# Side-chain replacements in a minibinder against an Enterococcus single-stranded DNA-binding protein

A surface that mixes positive charges with nonpolar side chains poses a double problem: a binder must cover the greasy parts while leaving no charge stripped of water and without a partner. The largely helical site studied here, on the single-stranded DNA-binding protein of Enterococcus, was of this kind, with arginine and lysine lying among leucine, alanine and aromatic residues. The starting design was a helical minibinder of 90 residues. All structures and changes in binding described below were computed, and none was measured.

The target sequence, possibly one domain of the protein: LWFNQYCNLRETTYMRRADLFYQLINELDNLLVNDEFMISDMFKGFVWKKVSKADRLWLGREFLNKVKNNEVKNIKIMEKTSSNKQMYKKI

The starting design: SLSKKERREIIRNMVKQGKEMLKAFAKGKSVEELYALKNFVPIIIDIVDEIADKEPDDDDDDDLDDIFLLLFDFESDVEKLLAELEEEEQ

Co-folded model of the target and the binder:
Amino acid sequence: LWFNQYCNLRETTYMRRADLFYQLINELDNLLVNDEFMISDMFKGFVWKKVSKADRLWLGREFLNKVKNNEVKNIKIMEKTSSNKQMYKKI
Amino acid sequence: SLSKKERREIIRNMVKQGKEMLKAFAKGKSVEELYALKNFVPIIIDIVDEIADKEPDDDDDDDLDDIFLLLFDFESDVEKLLAELEEEEQ
């Protein structure tokens, strides 16, 4: 019983993270060259409000790492905003 | 009676000590036990996230962000150890 609950929580976490990442990647296809964005711009406001702080941080770290590693292509890392938000640019 | 700052400092110290203890523990464990540890880390993250949601305002987000980043690093370290052990068993 405990093991089954544990396994279900892990699978839910993986599905949640993968869903967020794929939503972000899919929305990048809607950008025009030279569009600048932060990750929160790629989600509807009501969706982003429901994303936990842990998931927002994980997504930010995961996306930045994949851009740095050329796993996500055609994205330039920009300077952070005055509010300390990481910015990107479609190239 | 504990302030927001004191609670976060306690949590940060516990996470740092826990990360070091789990890292040492993981080195001595089988693939099955490391899979168990990998599966527990997201649960711990969710618990910390729930506790953080009950705290007021975001002015001290950097301290909480550091706690989450330590947990993500630990998760990654366990995944790397698992990959290394599975590769050696091949």

At the outset, binder helix 2 lay along target Y6, L9, R10, T13 and Y14 and reached S52 and A54. Binder helix 3 covered target K53, A54, L57, W58 and R61 and also met R17. Each mutant was built on the running best and compared with it. Replacements always refer to binder positions.

## 1. F68A

The replacement F68A, in helix 3, reduced predicted binding. The phenylalanine had rested against target K53, A54 and L57, whereas the mutant could not be placed reliably on the target. A methyl group was probably too small to cover this patch, and the starting design was retained.

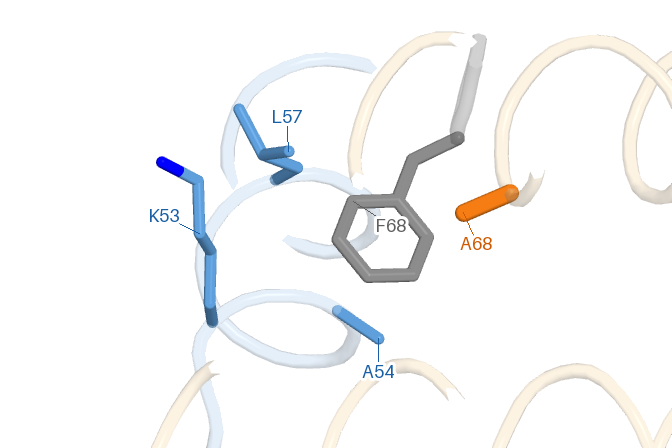
F68A, overlaid on the earlier pose, with target K53, A54 and L57; in the close-ups the old side chain is gray, the new one orange and the target's residues blue. Dashes in these pictures mark polar contacts in a single prediction; a bond that most other predictions lack is treated as absent in the text.

## 2. A36K, D61A and D65N

Together, A36K, D61A and D65N were disfavored by the calculation. Binder A36 had hydrogen-bonded through its backbone to target Y6, while binder D61 and D65 had formed salt bridges with target K53. No dependable pose emerged. Removing the negative charge around that lysine was a plausible cause, but it could not be separated from the new lysine in helix 2.

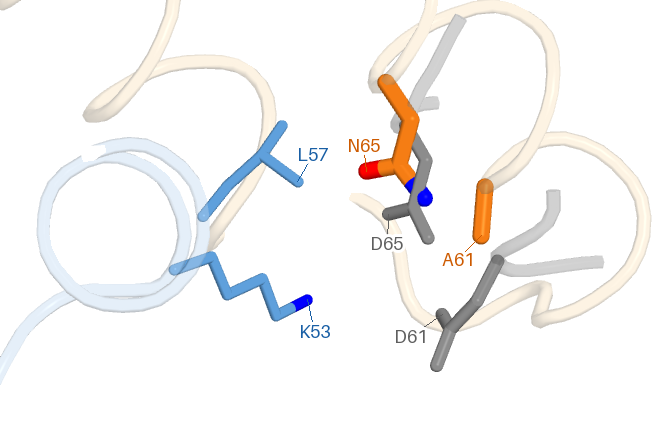
D65N and D61A beside target K53 and L57.

## 3. L69Y

Predicted binding was improved by L69Y in helix 3. The leucine had touched target R61 alone, whereas the tyrosine lay against both R61 and L57; binder D49 also gained a hydrogen bond to the backbone of target A54. A broad ring with a polar tip may have suited this boundary between a leucine and an arginine. The mutant became the running best.

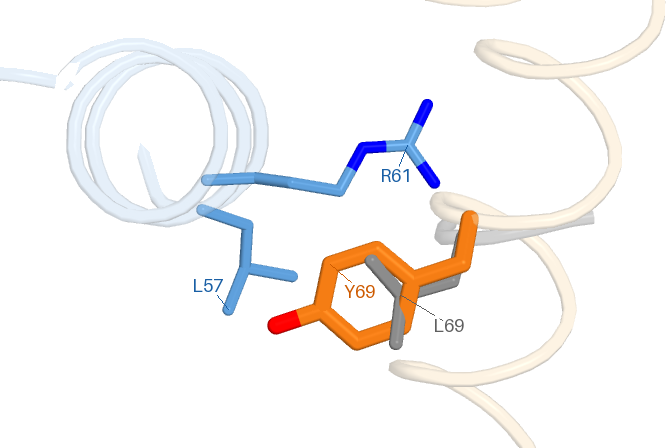
L69Y with target L57 and R61.

## 4. D46N, D65E and E75K

The combination of D46N, D65E and E75K was predicted to destabilize the complex strongly, and left its geometry uncertain. Binder D46 had hydrogen-bonded to target T13 and paired with R16, while binder D65 and E75 had paired with target K53 and R17, respectively. The replacements neutralized the first acid, lengthened the second and reversed the charge of the third. Poorer charge complementarity was a likely explanation, though no single replacement could be blamed.

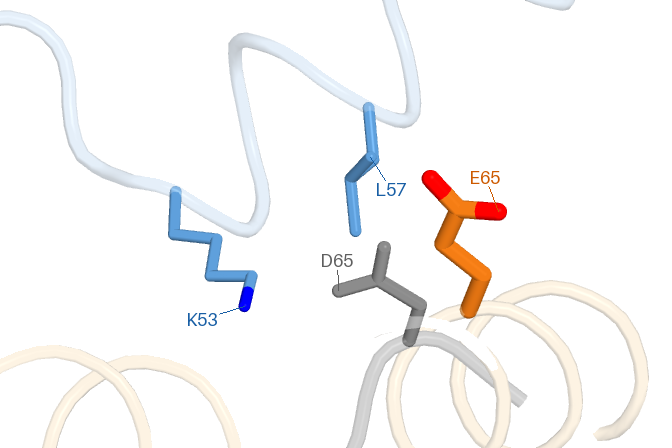
D65E, overlaid on the earlier pose, near target K53 and L57.

## 5. P42L

The calculation favored P42L, in helix 2, and it was carried forward. The proline had contacted target T13 and Y14 and the leucine only T13, so the contacts did not explain the gain. Proline lacks the backbone NH that helical hydrogen bonding requires, and leucine may have allowed a more regular helix.

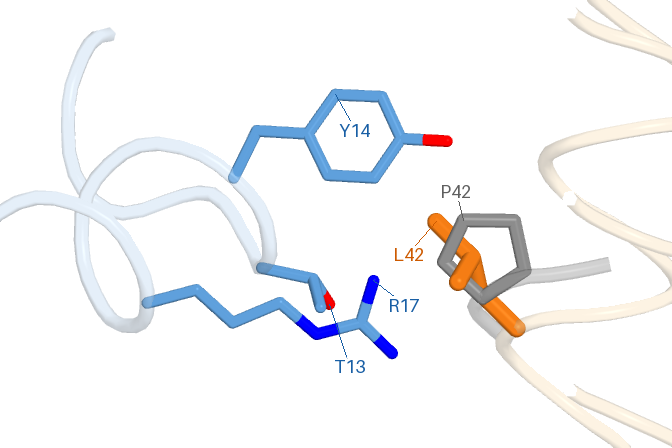
P42L with target T13, Y14 and R17.

## 6. E75F

With E75F, in helix 3, predicted binding was reduced. The glutamate's salt bridge to target R17 gave way to a ring packed against target Y14, and binder K38 lost contact with that tyrosine. New backbone hydrogen bonds from binder A36, N39 and F40 to target Y6 apparently did not compensate. This isolated replacement suggested that the charge pair was worth more than aromatic packing, and E75 was kept.

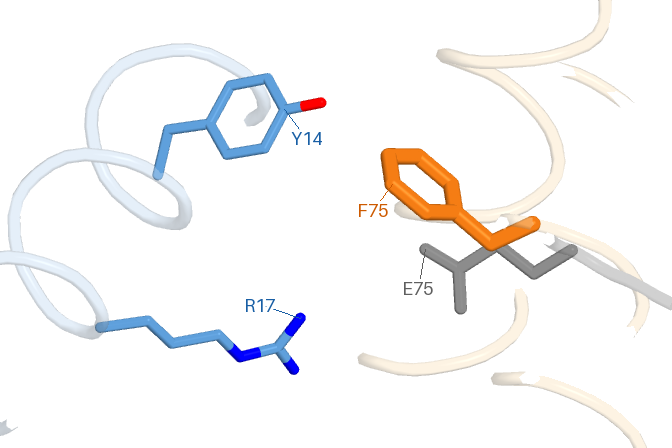
E75F beside target Y14 and R17.

## 7. L42F, Y69F and E75R

A mutant carrying L42F, Y69F and E75R was heavily disfavored by the calculation and yielded no trustworthy pose. It enlarged the side chain facing target T13, removed the hydroxyl from the ring on target L57 and R61, and put an arginine in place of the partner of target R17. Charge repulsion would fit the earlier results at binder position 75, but the two phenylalanines may also have contributed.

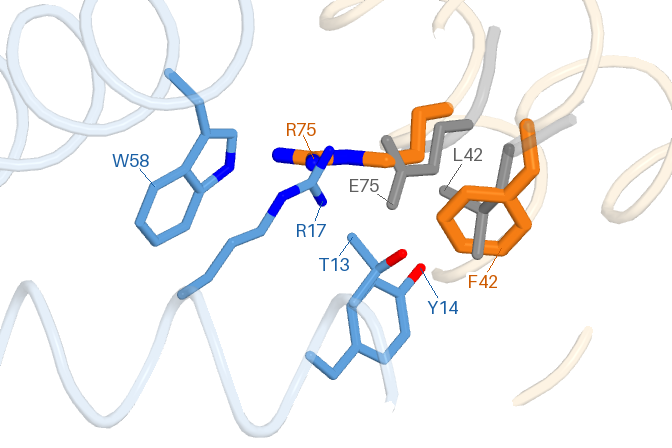
L42F and E75R, overlaid on the earlier pose, with target T13, Y14, R17 and W58.

## 8. Y35N, S76D and E79L

Y35N, S76D and E79L were jointly predicted to stabilize the complex, and all three entered the running best. In helix 3, D76 formed a salt bridge with target R61 where the serine had made no lasting contact. Binder position 35 had no stable partner before or after, and position 79 still only grazed target Y14. Elsewhere, binder L42 gained packing against target Y14, as did binder F72 against target R61. The added charge pair was an appealing explanation, but it was not tested alone.

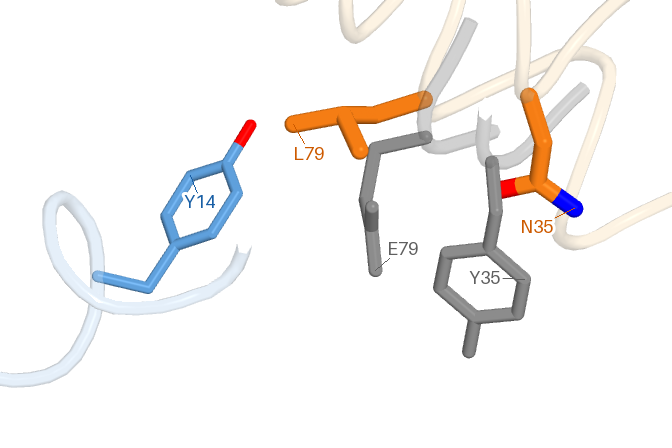
Y35N and E79L near target Y14.

## 9. A52W, Y69R and E75M

Predicted binding fell sharply with A52W, Y69R and E75M, and the binder's placement became uncertain. Binder A52 had just brushed target K53, and binder Y69 had covered target L57 and R61. Binder E75 had by now added packing and a hydrogen bond with target Y14 to its salt bridge with R17. Crowding by tryptophan, repulsion between arginines and loss of the acid were all possible causes.

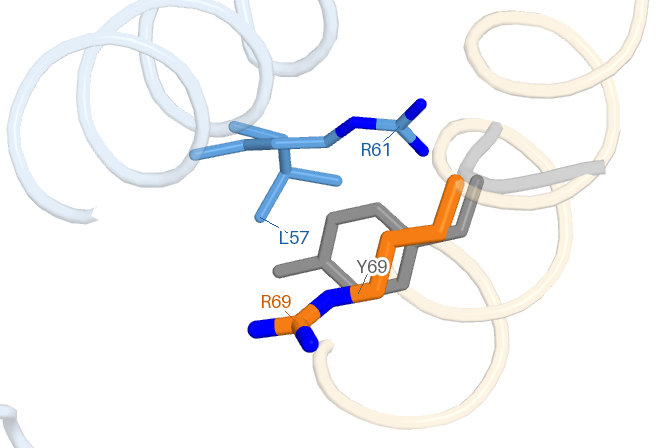
Y69R, overlaid on the earlier pose, with target L57 and R61.

## 10. D61G

The replacement D61G left predicted binding essentially unchanged, and it was not adopted. The aspartate, in helix 3, had formed a salt bridge with target K53, while the glycine made no persistent contact. That bridge thus appeared dispensable, perhaps because binder D65 remained available to the same lysine.

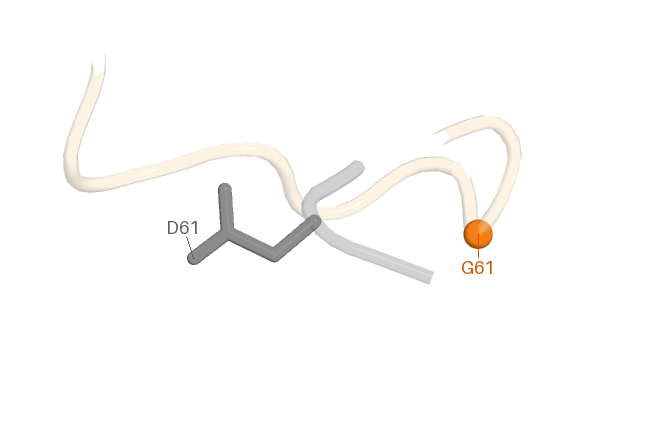
D61G, with the old binder overlaid on the new pose and no target residue close enough to be drawn.

## 11. F72Y

The calculation was about indifferent to F72Y, in helix 3. The phenylalanine had packed against target A54, L57, W58 and R61; the tyrosine stayed on L57, W58 and R61 and hydrogen-bonded to the backbone of A54. Binder I43 gained contact with target Y6, but binder D49 and D61 lost polar links to target K53. Gains and losses may have cancelled, and F72 remained.

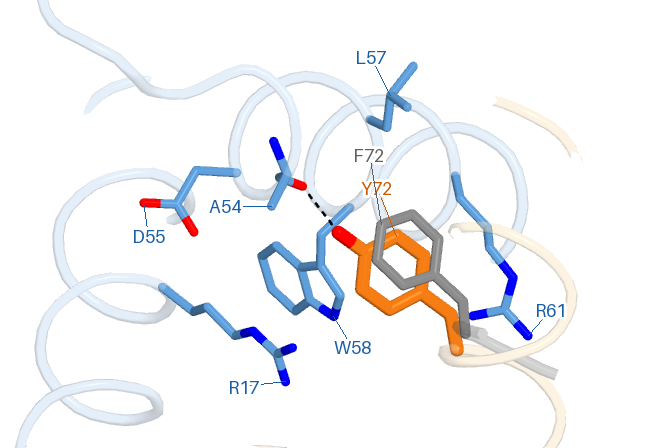
F72Y among target R17, A54, D55, L57, W58 and R61.

## 12. K38L, I44L and F68L

The replacements K38L, I44L and F68L improved predicted binding and gave a new running best. In helix 2, position 38 moved from target Y14 to R10, where leucine could lie along the arginine without bringing a like charge; position 44 stayed out of steady contact. Binder L68 retained the packing on target K53, A54 and L57, suggesting, together with F68A, that this position needed nonpolar bulk but not a ring. Binder L42 also reached target L9, and binder A52 settled against target K53 as binder D61 lost its salt bridge. The credit could not be divided among the three.

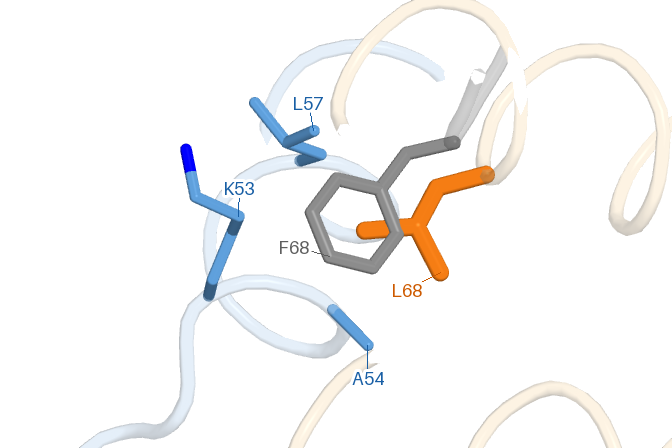
F68L with target K53, A54 and L57.

## 13. A36F, D61F and F72N

Introducing A36F, D61F and F72N was predicted to destabilize the complex severely, with no reliable pose remaining. Binder positions 36 and 61 had made little or no contact, whereas F72 had spanned target A54, L57, W58 and R61. A small polar amide in that largely nonpolar setting was the likeliest liability, although the new rings could not be cleared.

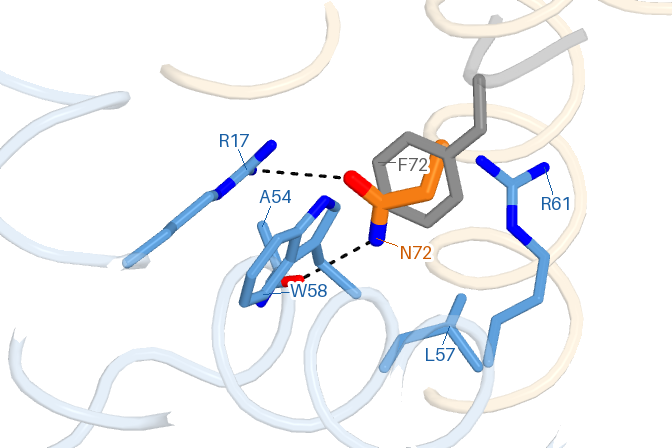
F72N with target R17, A54, L57, W58 and R61.

## 14. F72I

On its own, F72I was disfavored by the calculation. Isoleucine still met target W58 and R61 but no longer reached A54 or L57. Binder L42 also lost target T13, and binder Y69 lost target R61. Since tyrosine had been tolerated here, the position seemed to need the reach and flat face of a ring, beyond hydrophobicity alone.

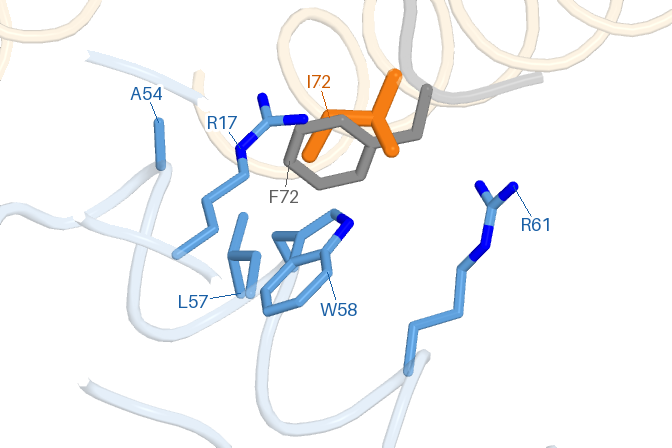
F72I with target R17, A54, L57, W58 and R61.

## 15. M14K, D49N and D53E

There was little change in predicted binding with M14K, D49N and D53E, which were not kept. Binder positions 14, in helix 1, and 53, in helix 2, had no regular target partner in either form. Binder N49 lost the aspartate's hydrogen bond to target S52 but preserved those to the backbone of target K53 and A54. Packing of binder L42 on target T13 and of binder A52 on target K53 was also lost. Hydrogen bonding may therefore have mattered more than charge at position 49.

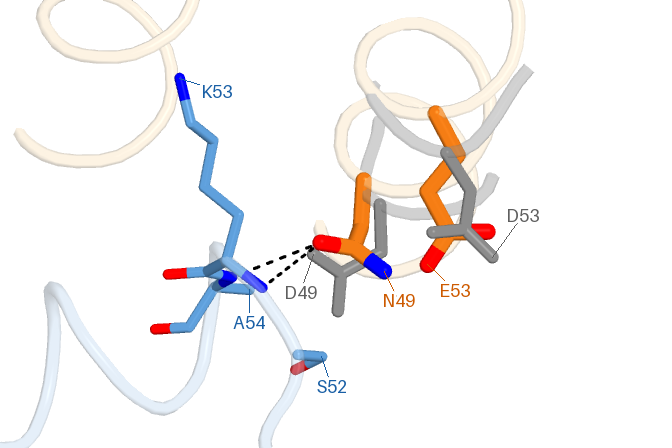
D49N and D53E near target S52, K53 and A54.

## 16. N39L, D49P and D65G

Predicted binding was greatly reduced by N39L, D49P and D65G, and the binder shifted on the target. Position 39 remained marginal, near target L9. Binder P49 packed against target K53 and L57 but made none of the aspartate's hydrogen bonds, while binder G65 gave up both the salt bridge to K53 and contact with L57. Binder A52, L68 and Y69 lost packing too. Proline and glycine both tend to weaken helices, which may have compounded the loss of polar anchors.

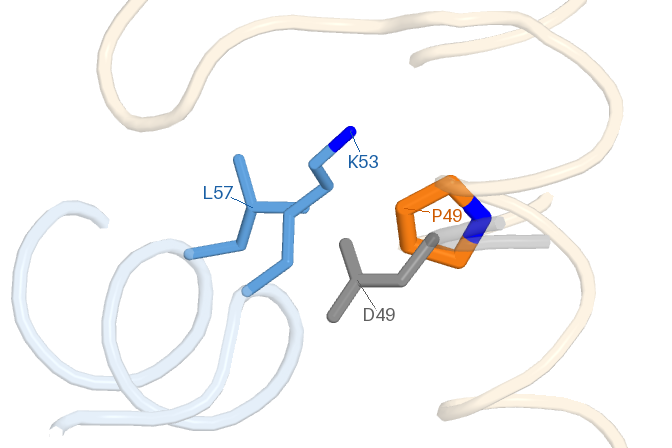
D49P, with the old binder overlaid on the new pose, near target K53 and L57.

## The final design and what the site favored

The best design overall was mutant 12, which carried Y35N, K38L, P42L, I44L, F68L, Y69Y's parent replacement L69Y, S76D and E79L. Its predicted binding was much improved over the start, and its interface was modelled with confidence.

The final sequence: SLSKKERREIIRNMVKQGKEMLKAFAKGKSVEELNALLNFVLILIDIVDEIADKEPDDDDDDDLDDILYLLFDFEDDVLKLLAELEEEEQ

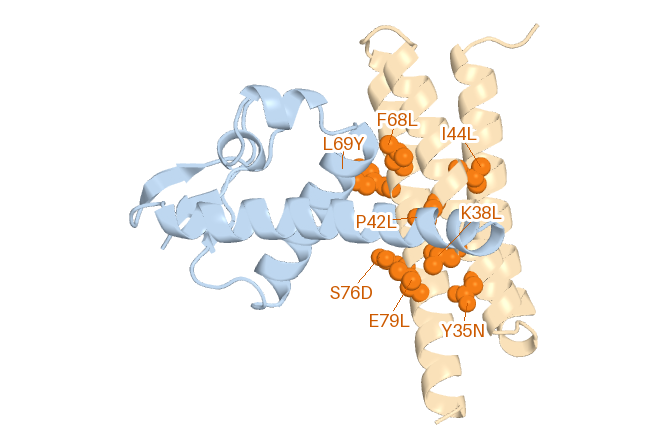
The final complex, with the target in pale blue, the binder in pale orange and side chains that differ from the start as orange spheres.

The predictions favored a nonpolar center on binder helix 3, covering target K53, A54, L57, W58 and R61: a bulky hydrophobic residue at position 68, tyrosine at 69 and an aromatic ring at 72. On helix 2 they preferred leucine to proline at 42, against target L9, R10, T13 and Y14. Nearby, binder L38 packed on target R10 and binder N35 hydrogen-bonded to it in the final model, though neither was tested alone.

Around this center, the favored designs met the target's positive charges with acids: binder E75 at target R17, binder D65 at target K53, and binder D73 and D76 at target R61. Only E75 was supported by an isolated replacement, and the acid at binder position 61 appeared expendable. Position 49 seemed to need a hydrogen-bonding side chain, aspartate or asparagine, for the backbone of target K53 and A54. The calculations argued against alanine at 68, giving up the ring at 72 and removing the acid at 75. Less certainly, because these came in combinations, they argued against positive charges facing the target's arginines and against proline or glycine at the polar anchors 49 and 65.